# A nanobody against a bacterial endonuclease-like protein

The surface that this nanobody covers is made of one face of a helix, the edge of a neighbouring β-strand and the loops around them. It belongs to a predicted bacterial endonuclease distantly related to archaeal Holliday junction resolvase, and the sequence shown may be just one domain of that protein. Nothing here has been measured: structures and effects on binding all come from computation.

Target sequence: MSNFELQEKAVKAATRFIERKGYELLEAGWTSPEGTRIDLVANDEDTLVFIDVTATEYGEGGFEGGKVKRSDLEIAAASWLAGNSPDGEIQVRFDIIDMLVVSADRALLRHHINAFSCGVE

Starting nanobody: QVQLVETGGGLVQPGGSLKLSCAASGSLLDFIIMGWYRQAPGKQRELVATMLLEYIVNSEDSVKGRFTISRDNAKNTVYLQMNSLKPEDTAVYYCNANSRKNFNLHYWGQGTQVTVSS

Co-folded model of the target and the binder:
């Protein structure tokens, strides 16, 4: 599976996961004018959540180097906020969803709420 | 050259409060990211609070609900209100900002000491 196809499937799976937790999806696969990206933007009640989704194939050798530095995610989030300008006193949060794809139909998922380390795990 | 100067540190009893100030030599509108970090002796520097533009980012669990970041654009000053202070909050607190024109350009203050002891 190509890295693009793996990431696309991972974002879709992460979307279903956060929606089951009650999050409201706002964006999927957003890219800033500067070329930085945010995999998901969602509301968790009164908190705006920027989510980095990382996927790795188990036992396939290649480890996806999709580490997103905290500073890159912060810059991308600031760009999104500048363009969308949400009203009121909202708080912002950064989450990581990492996925280990075991087979075509099986993946392990961990959700790291309020994470500032955007390293690949 | 932009300068950041922290003030407001000091000695306080557990359960007390302090408000730190970070005065910028230029306009806060020239920054896209601003934040507070702390470093206790023998430990790595850790993030305490961040603003993206005027939006507050949730703090780390250890300070959640006790520390609040804010800004006053007219005074070119960023604040950290610290409540319910614990001995574990003892550290040097630093202000940091990223330039809006060059996102890789960071400015750091010299720090202000906060000591929480009975």
């Amino acid at each position: 599976m190509s890295n693009f196809e793996l990431q696309e499937k991972a974002v879709k799976a992460a979307t279903r996961f956060i929606e089951r937790k009650g999050y409201e999806l706002l964006e999927a696969g957003w890219t800033s004018p500067e070329g930085t990206r945010i995999d998901l933007v969602a509301n968790d009640e009164d908190t705006l959540v920027f989510i980095d989704v990382t996927a790795t194939e188990y036992g396939e050798g290649g480890f996806e180097g999709g580490k997103v530095k905290r500073s890159d995610l912060e810059i991308a989030a600031a760009s999104w906020l500048a363009g969308n300008s949400p009203d009121g006193e909202i708080q912002v949060r950064f989450d990581i969803i990492d996925m280990l794809v075991v087979s075509a139909d099986r993946a392990l998922l961990r959700h790291h709420i309020n994470a500032f380390s955007c390293g690949v795990e | 050259q932009v300068q950041l100067v922290e003030t407001g540190g000091g000695l306080v009893q557990p359960g007390g409060s302090l408000k730190l100030s970070c005065a910028a030599s230029g306009s806060l509108l020239d920054f896209i990211i601003m934040g507070w970090y702390r470093q206790a002796p023998g430990k790595q520097r850790e993030l305490v609070a961040t603003m993206l533009l005027e939006y507050i980012v949730n703090s780390e669990d250890s300070v959640k609900g006790r520390f609040t970041i804010s800004r006053d654009n007219a005074k070119n000053t960023v604040y950290l209100q610290m409540n319910s202070l614990k001995p574990e909050d003892t550290a040097v607190y630093y202000c940091n900002a990223n330039s809006r024109k060059n996102f890789n350009l960071h400015y750091w203050g010299q720090g202000t000491q906060v000591t929480v002891s009975s």

Numbering is sequential along each chain and follows no antibody scheme. At the outset, the binder's I32 and I33 in CDR1 and F103 in CDR3 rest on the target helix. CDR2 reaches from that helix to the strand, where the binder's I56 and N58 form main-chain hydrogen bonds with target V92. Each mutant is compared with the parent sequence, meaning the best design up to that point.

## CDR2 between helix and strand

The mutant T50→K/Y55→M/N58→T ranks far lower than the starting design, with no reliable pose. In the parent, T50 grazes target E74, N58 lies along target V92 and R93, and Y55 packs against target L81, P86 and I90 while hydrogen bonding to the P86 backbone. Methionine has neither the ring nor the hydroxyl of tyrosine, but any of the three substitutions could be responsible.

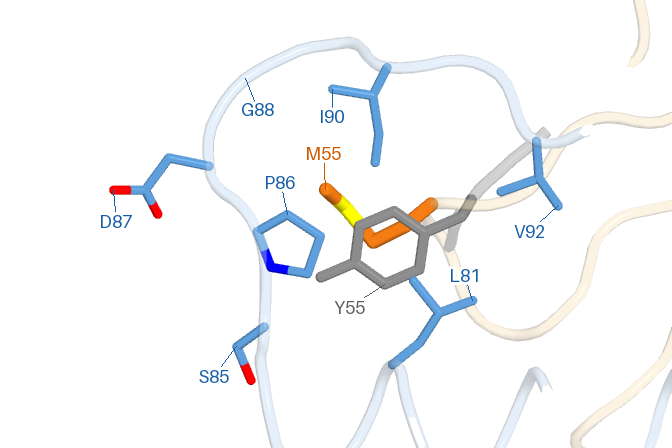
Y55→M laid onto the parent's pose near target L81, P86 and I90, with the old side chain gray, the new one orange and target residues blue. Each close-up shows one of several predicted models, with close polar atoms joined by dashes; the discussion ignores those that don't recur across predictions.

On its own, V57→I comes out far behind in the prediction. The binder's V57 sits against target V92 and F94, and with isoleucine there the complex can no longer be placed with confidence. Since the substitution adds only one carbon, the hydrophobic space beside the strand probably has little room to spare.

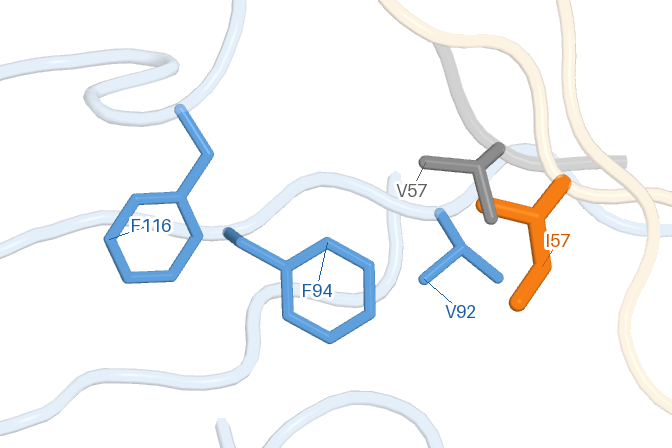
V57→I beside target V92, F94 and F116.

Y55→L/S59→K/F103→Y underperforms badly in silico and yields no dependable complex. It removes the Y55 ring, puts a long cation where the binder's S59 backbone bonds to target N114, and adds a hydroxyl to the ring that touches target E34 and I75. Their separate effects are unknown.

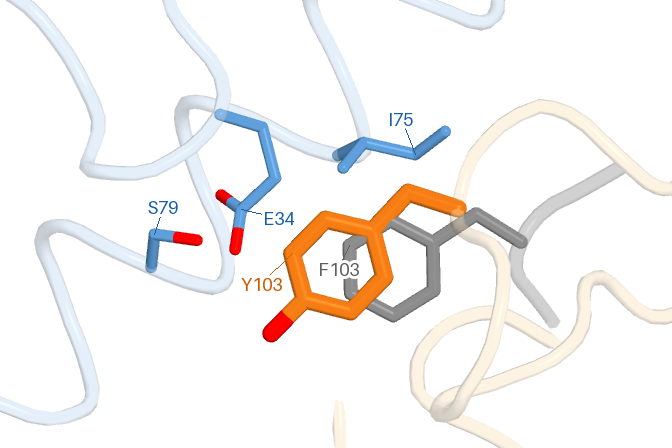
F103→Y near target E34, I75 and S79.

L52→K/I56→F/S59→N also ranks far lower, and its pose is uncertain. The parent's L52 nestles among target E74, A77, L81 and F94. Burying a lysine charge in such a largely nonpolar site would be costly, although the substitutions at the strand-pairing I56 and at S59 may contribute.

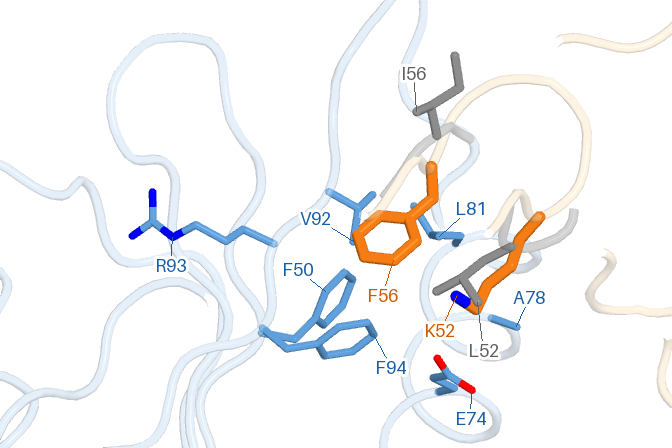
L52→K/I56→F laid onto the parent's pose, with target E74, L81, V92 and F94.

L52→I comes out ahead in the prediction and becomes the parent sequence. Isoleucine keeps the contacts with target E74, L81 and F94 but touches A78 in place of A77. The two side chains are equal in size and similarly hydrophobic, so the gain likely reflects shape, with the branch nearer the backbone fitting the helix better.

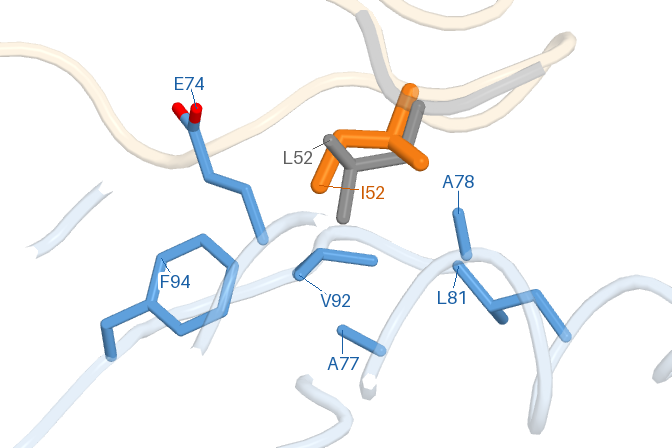
L52→I among target E74, A77, A78, L81 and F94.

## Along the strand edge

Against this new parent, I56→F/V57→L falls far behind, lacking a trustworthy pose. Both substitutions replace β-branched residues, which favor an extended backbone, with larger ones where the binder meets target V92 and F94. Crowding at position 57 would fit the earlier isoleucine result, though phenylalanine at 56 may share the blame.

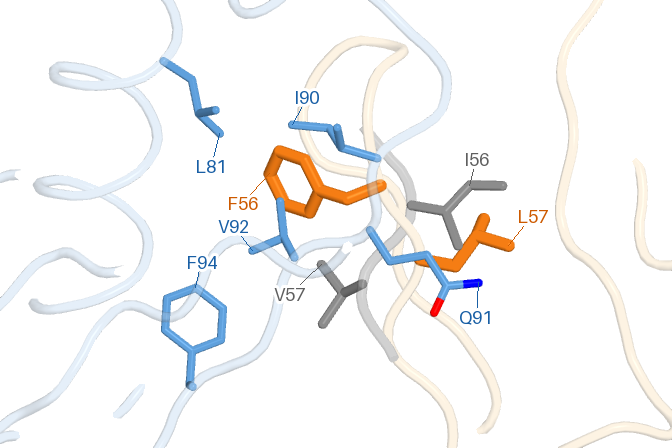
I56→F/V57→L laid onto the parent's pose near target Q91, V92 and F94.

N58→D ranks about level with the parent and is not kept. Aspartate retains both the main-chain bond to target V92 and the packing against R93. A negative charge beside an arginine looks attractive, yet no salt bridge appears in the model.

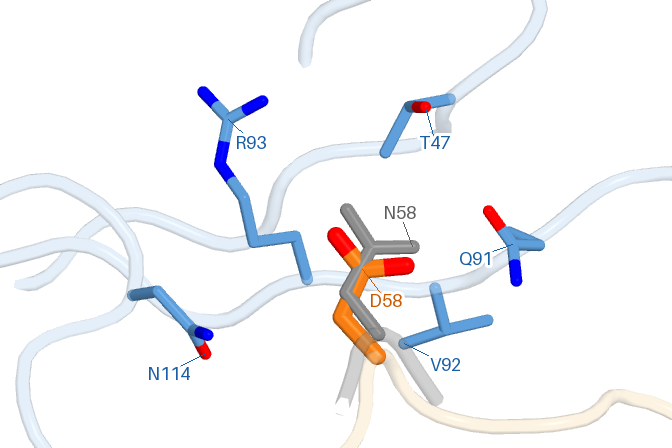
N58→D next to target V92, R93 and N114.

With I32→M/N58→Y, the design ranks far lower and finds no settled pose. The parent's I32 covers the small target residue A78, and N58 lies close against the strand. A longer chain at the first site or a bulky ring at the second could disturb the fit.

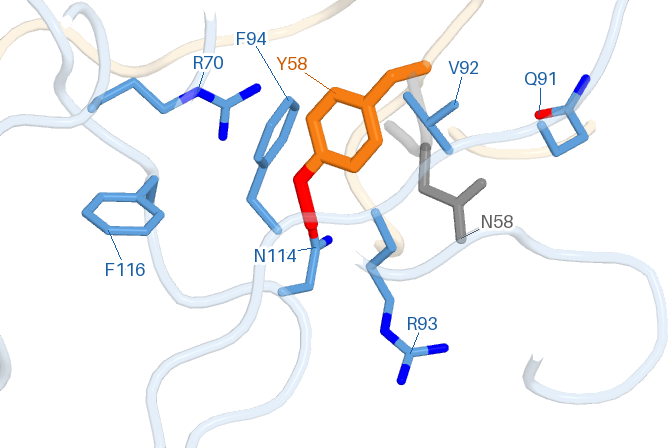
N58→Y near target V92, R93, F94 and N114.

Y55→I/V57→L underperforms by a wide margin in silico, again without a credible complex. Isoleucine cannot make the tyrosine's side-chain hydrogen bond to target P86, and leucine enlarges the residue facing V92 and F94. Keeping both positions hydrophobic is evidently not enough.

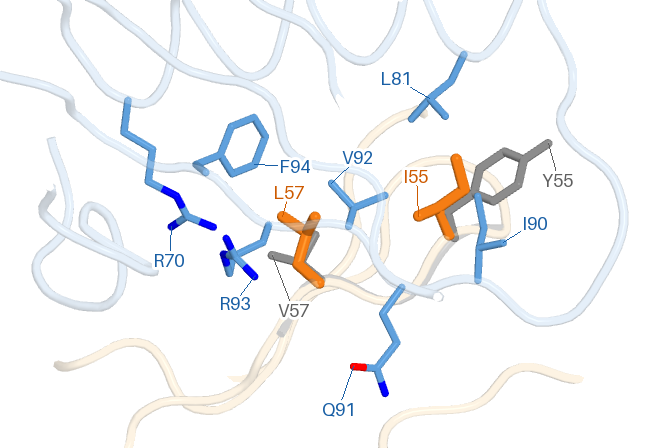
Y55→I/V57→L laid onto the parent's pose, with target L81, I90, V92 and F94.

The prediction puts I32→Y/Y55→L/I56→W far behind and leaves its placement unresolved. Large rings replace the isoleucines at target A78 and V92, while the ring that lay against L81 and P86 disappears. No single cause can be picked out.

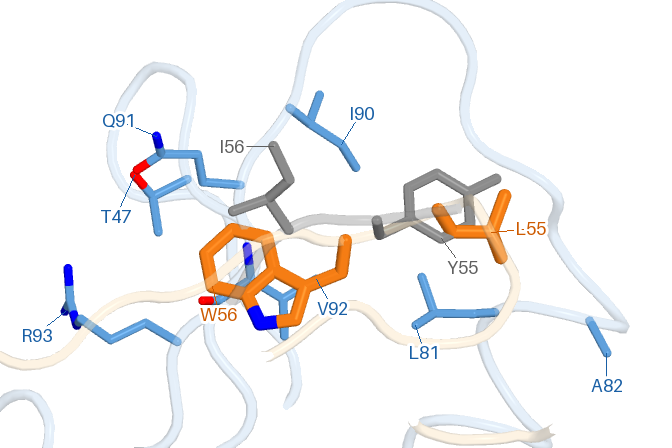
Y55→L/I56→W laid onto the parent's pose near target L81, I90 and V92.

T50→R/Y55→S/F103→Y likewise ranks far lower, with no convincing pose. The binder's T50 only brushes target R70 and E74, so an arginine there could meet repulsion as well as attraction. Serine is too short to stand in for Y55, and the contact of F103 with target I75 offers a hydroxyl no obvious partner.

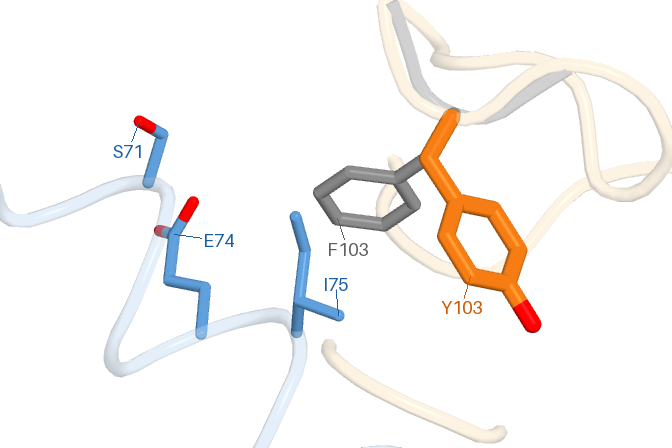
F103→Y laid onto the parent's pose beside target S71, E74 and I75.

## The loop joining helix to strand

E54→R/N58→D outperforms the parent in silico, and both substitutions are carried forward. The binder's E54 has no persistent contact, whereas R54 hydrogen bonds to the backbone of target P86 and G88. Arginine can donate to exposed carbonyls, which glutamate cannot. D58 keeps the contacts of asparagine and made no clear difference alone, so R54 is the likely source of the gain.

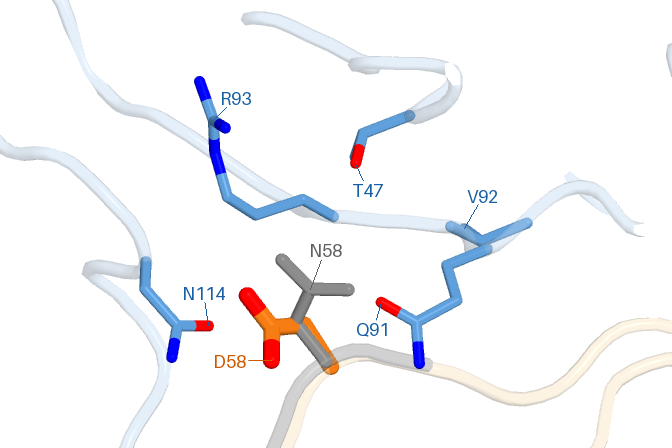
N58→D alongside target Q91, V92 and R93.

L53→I/Y55→A/I56→S comes out far behind, in a shifted pose. Position 53 loses its hold on target L81 and A82, and A55 reaches only V92, giving up L81 and P86. S56 adds hydrogen bonds to target E89 and I90, and the binder's T50 gains one to E74. These and other new contacts apparently fail to repay the lost hydrophobic packing.

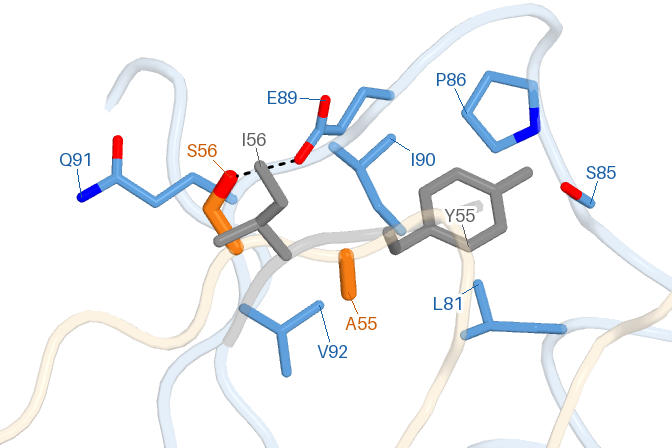
Y55→A/I56→S near target L81, P86, E89, I90 and V92.

I56→T/N102→D leaves the ranking essentially unchanged, and the parent stays. T56 preserves the main-chain bond to target V92, which suggests that another β-branched side chain can serve here. Position 102 in CDR3 makes no lasting contact as either asparagine or aspartate.

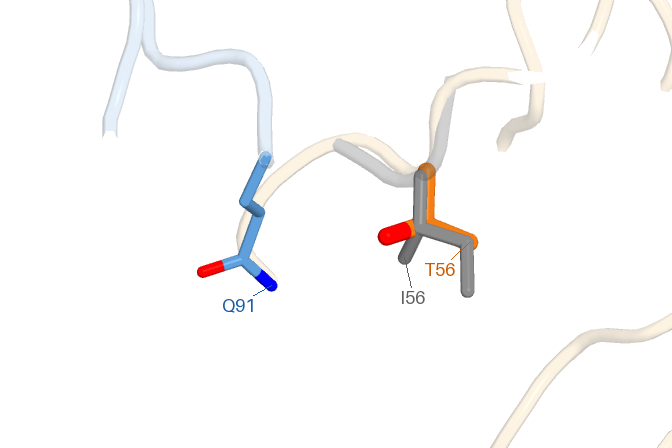
I56→T beside target Q91.

## The helix face under CDR1 and CDR3

I56→T/N98→R roughly ties with the parent in the prediction and is set aside. T56 again pairs with target V92. Unlike the binder's N98, R98 reaches the helix, forming a salt bridge with target E74, bonding to the S71 backbone and packing against I75. The binder's I33 loses its own contact with I75, which may offset those gains.

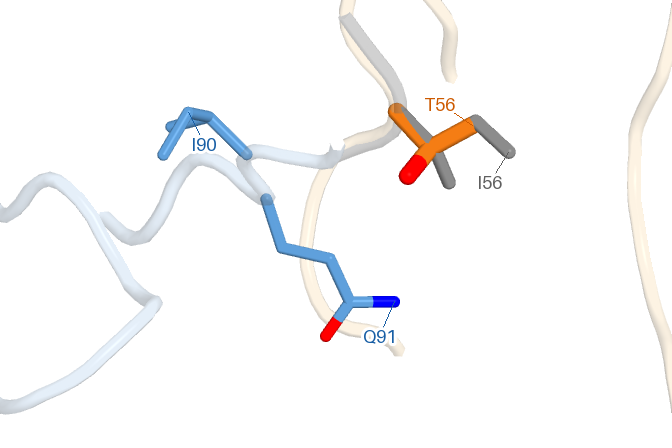
I56→T near target I90 and Q91.

I33→T/Y55→F/I56→L ranks far lower and has no well-defined pose. The parent's I33 spans target E74, I75 and A78, a patch that the smaller, polar threonine would cover less well. The mutant also lacks the Y55 hydroxyl and the β-branch at position 56, so the cause remains open.

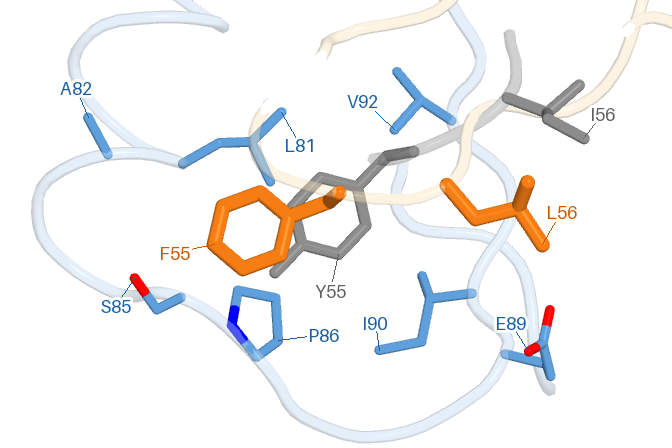
Y55→F/I56→L laid onto the parent's pose, with target L81, P86, I90 and V92.

For I33→L/D58→F/F103→Y, the result is a large drop in rank and a displaced binder. L33 retains only target E74, Y103 moves from I75 to S71 and E74, and F58 leaves V92 and R93 for S117. The binder's R54 and S59 lose their bonds to target G88 and N114. Fresh contacts with target G119 and V120 seem a poor exchange for the disrupted strand pairing.

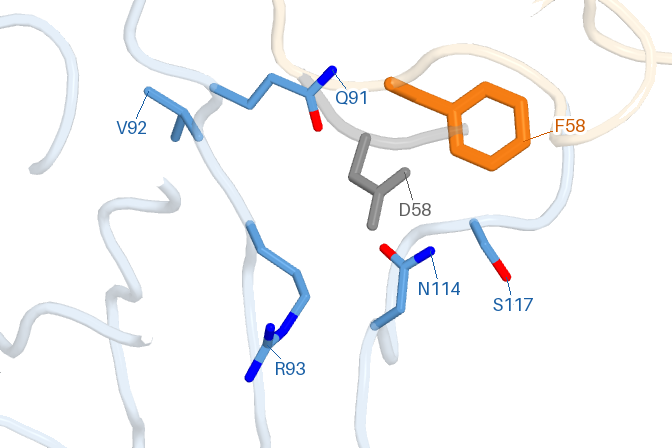
D58→F with target V92, R93, N114 and S117.

I32→V/N98→R/F103→L ranks higher and takes over as the parent sequence. V32 only skims target A78, R98 forms a salt bridge with E74, and L103 keeps the packing against I75. The charge pair is a plausible benefit, but R98 brought no net gain alongside T56. The smaller neighbours may accommodate it better, though no mutant separates these effects.

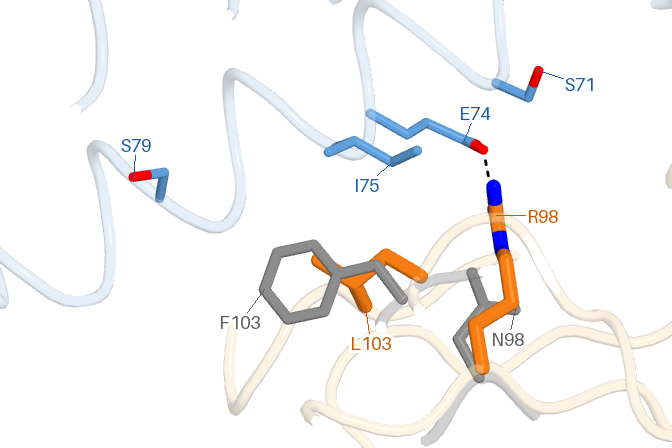
N98→R/F103→L near target S71, E74 and I75.

Y55→F/S59→Y/L103→W underperforms this parent heavily in silico. F55 still packs against target L81, P86 and V92 and adds I90, but loses the hydrogen bond to P86. Y59 gives up target N114 and hardly reaches C118, while W103 covers I75 and A78. The binder's I52, L53 and D58 also lose their links to target F94, A82 and V92, respectively, suggesting that CDR2 as a whole sits less snugly.

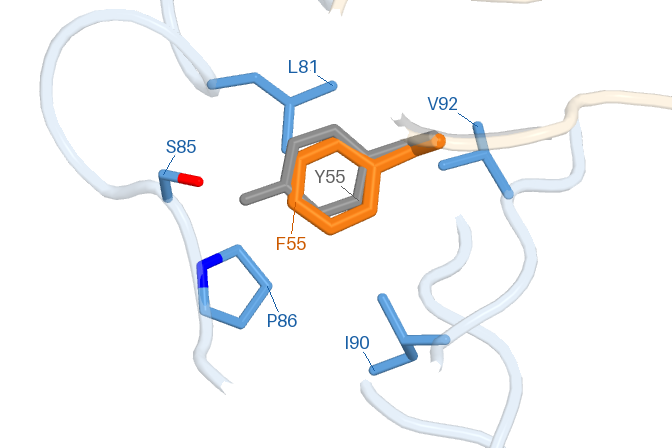
Y55→F among target L81, P86, I90 and V92.

## What this target wants

The best design overall carries I32→V/L52→I/E54→R/N58→D/N98→R/F103→L. It ranks far higher than the starting nanobody, and its interface is predicted with confidence.

Final sequence: QVQLVETGGGLVQPGGSLKLSCAASGSLLDFVIMGWYRQAPGKQRELVATMILRYIVDSEDSVKGRFTISRDNAKNTVYLQMNSLKPEDTAVYYCNARSRKNLNLHYWGQGTQVTVSS

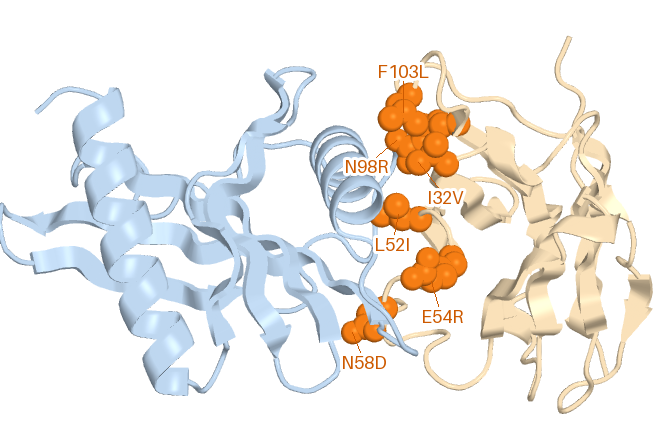
The whole final complex, with the target pale blue, the binder pale orange and side chains that differ from the start as orange spheres.

The predictions favor a closely fitted CDR2 as the core of the interface. Its hydrophobic part uses isoleucine at 52 against target A78, L81 and F94, leucine at 53 against L81 and A82, and valine at 57 against V92 and F94. Tyrosine at 55 combines packing with a hydrogen bond to the P86 backbone. Every mutant lacking it ranks far lower, although it is never replaced alone.

Along the strand, the binder's main chain does much of the work, bonding to target V92 and N114. The tolerated side chains are isoleucine or threonine at 56 and asparagine or aspartate at 58, with serine retained at 59. At the margins, the predictions favor arginine at 54 for the target's loop backbone and, less certainly, arginine at 98 for E74, flanked on the helix by I33 and L103. The binder's L47, T50 and E60 complete the rim at target R70, S117 and C118.

The clearest thing to avoid is enlarging V57. Mutants with a charge at 52 or rings at 56, 58 or 59 also fare poorly in the predictions, always in combination with other substitutions. Extra contacts are not favored when they come at the expense of the hydrophobic core or the strand pairing.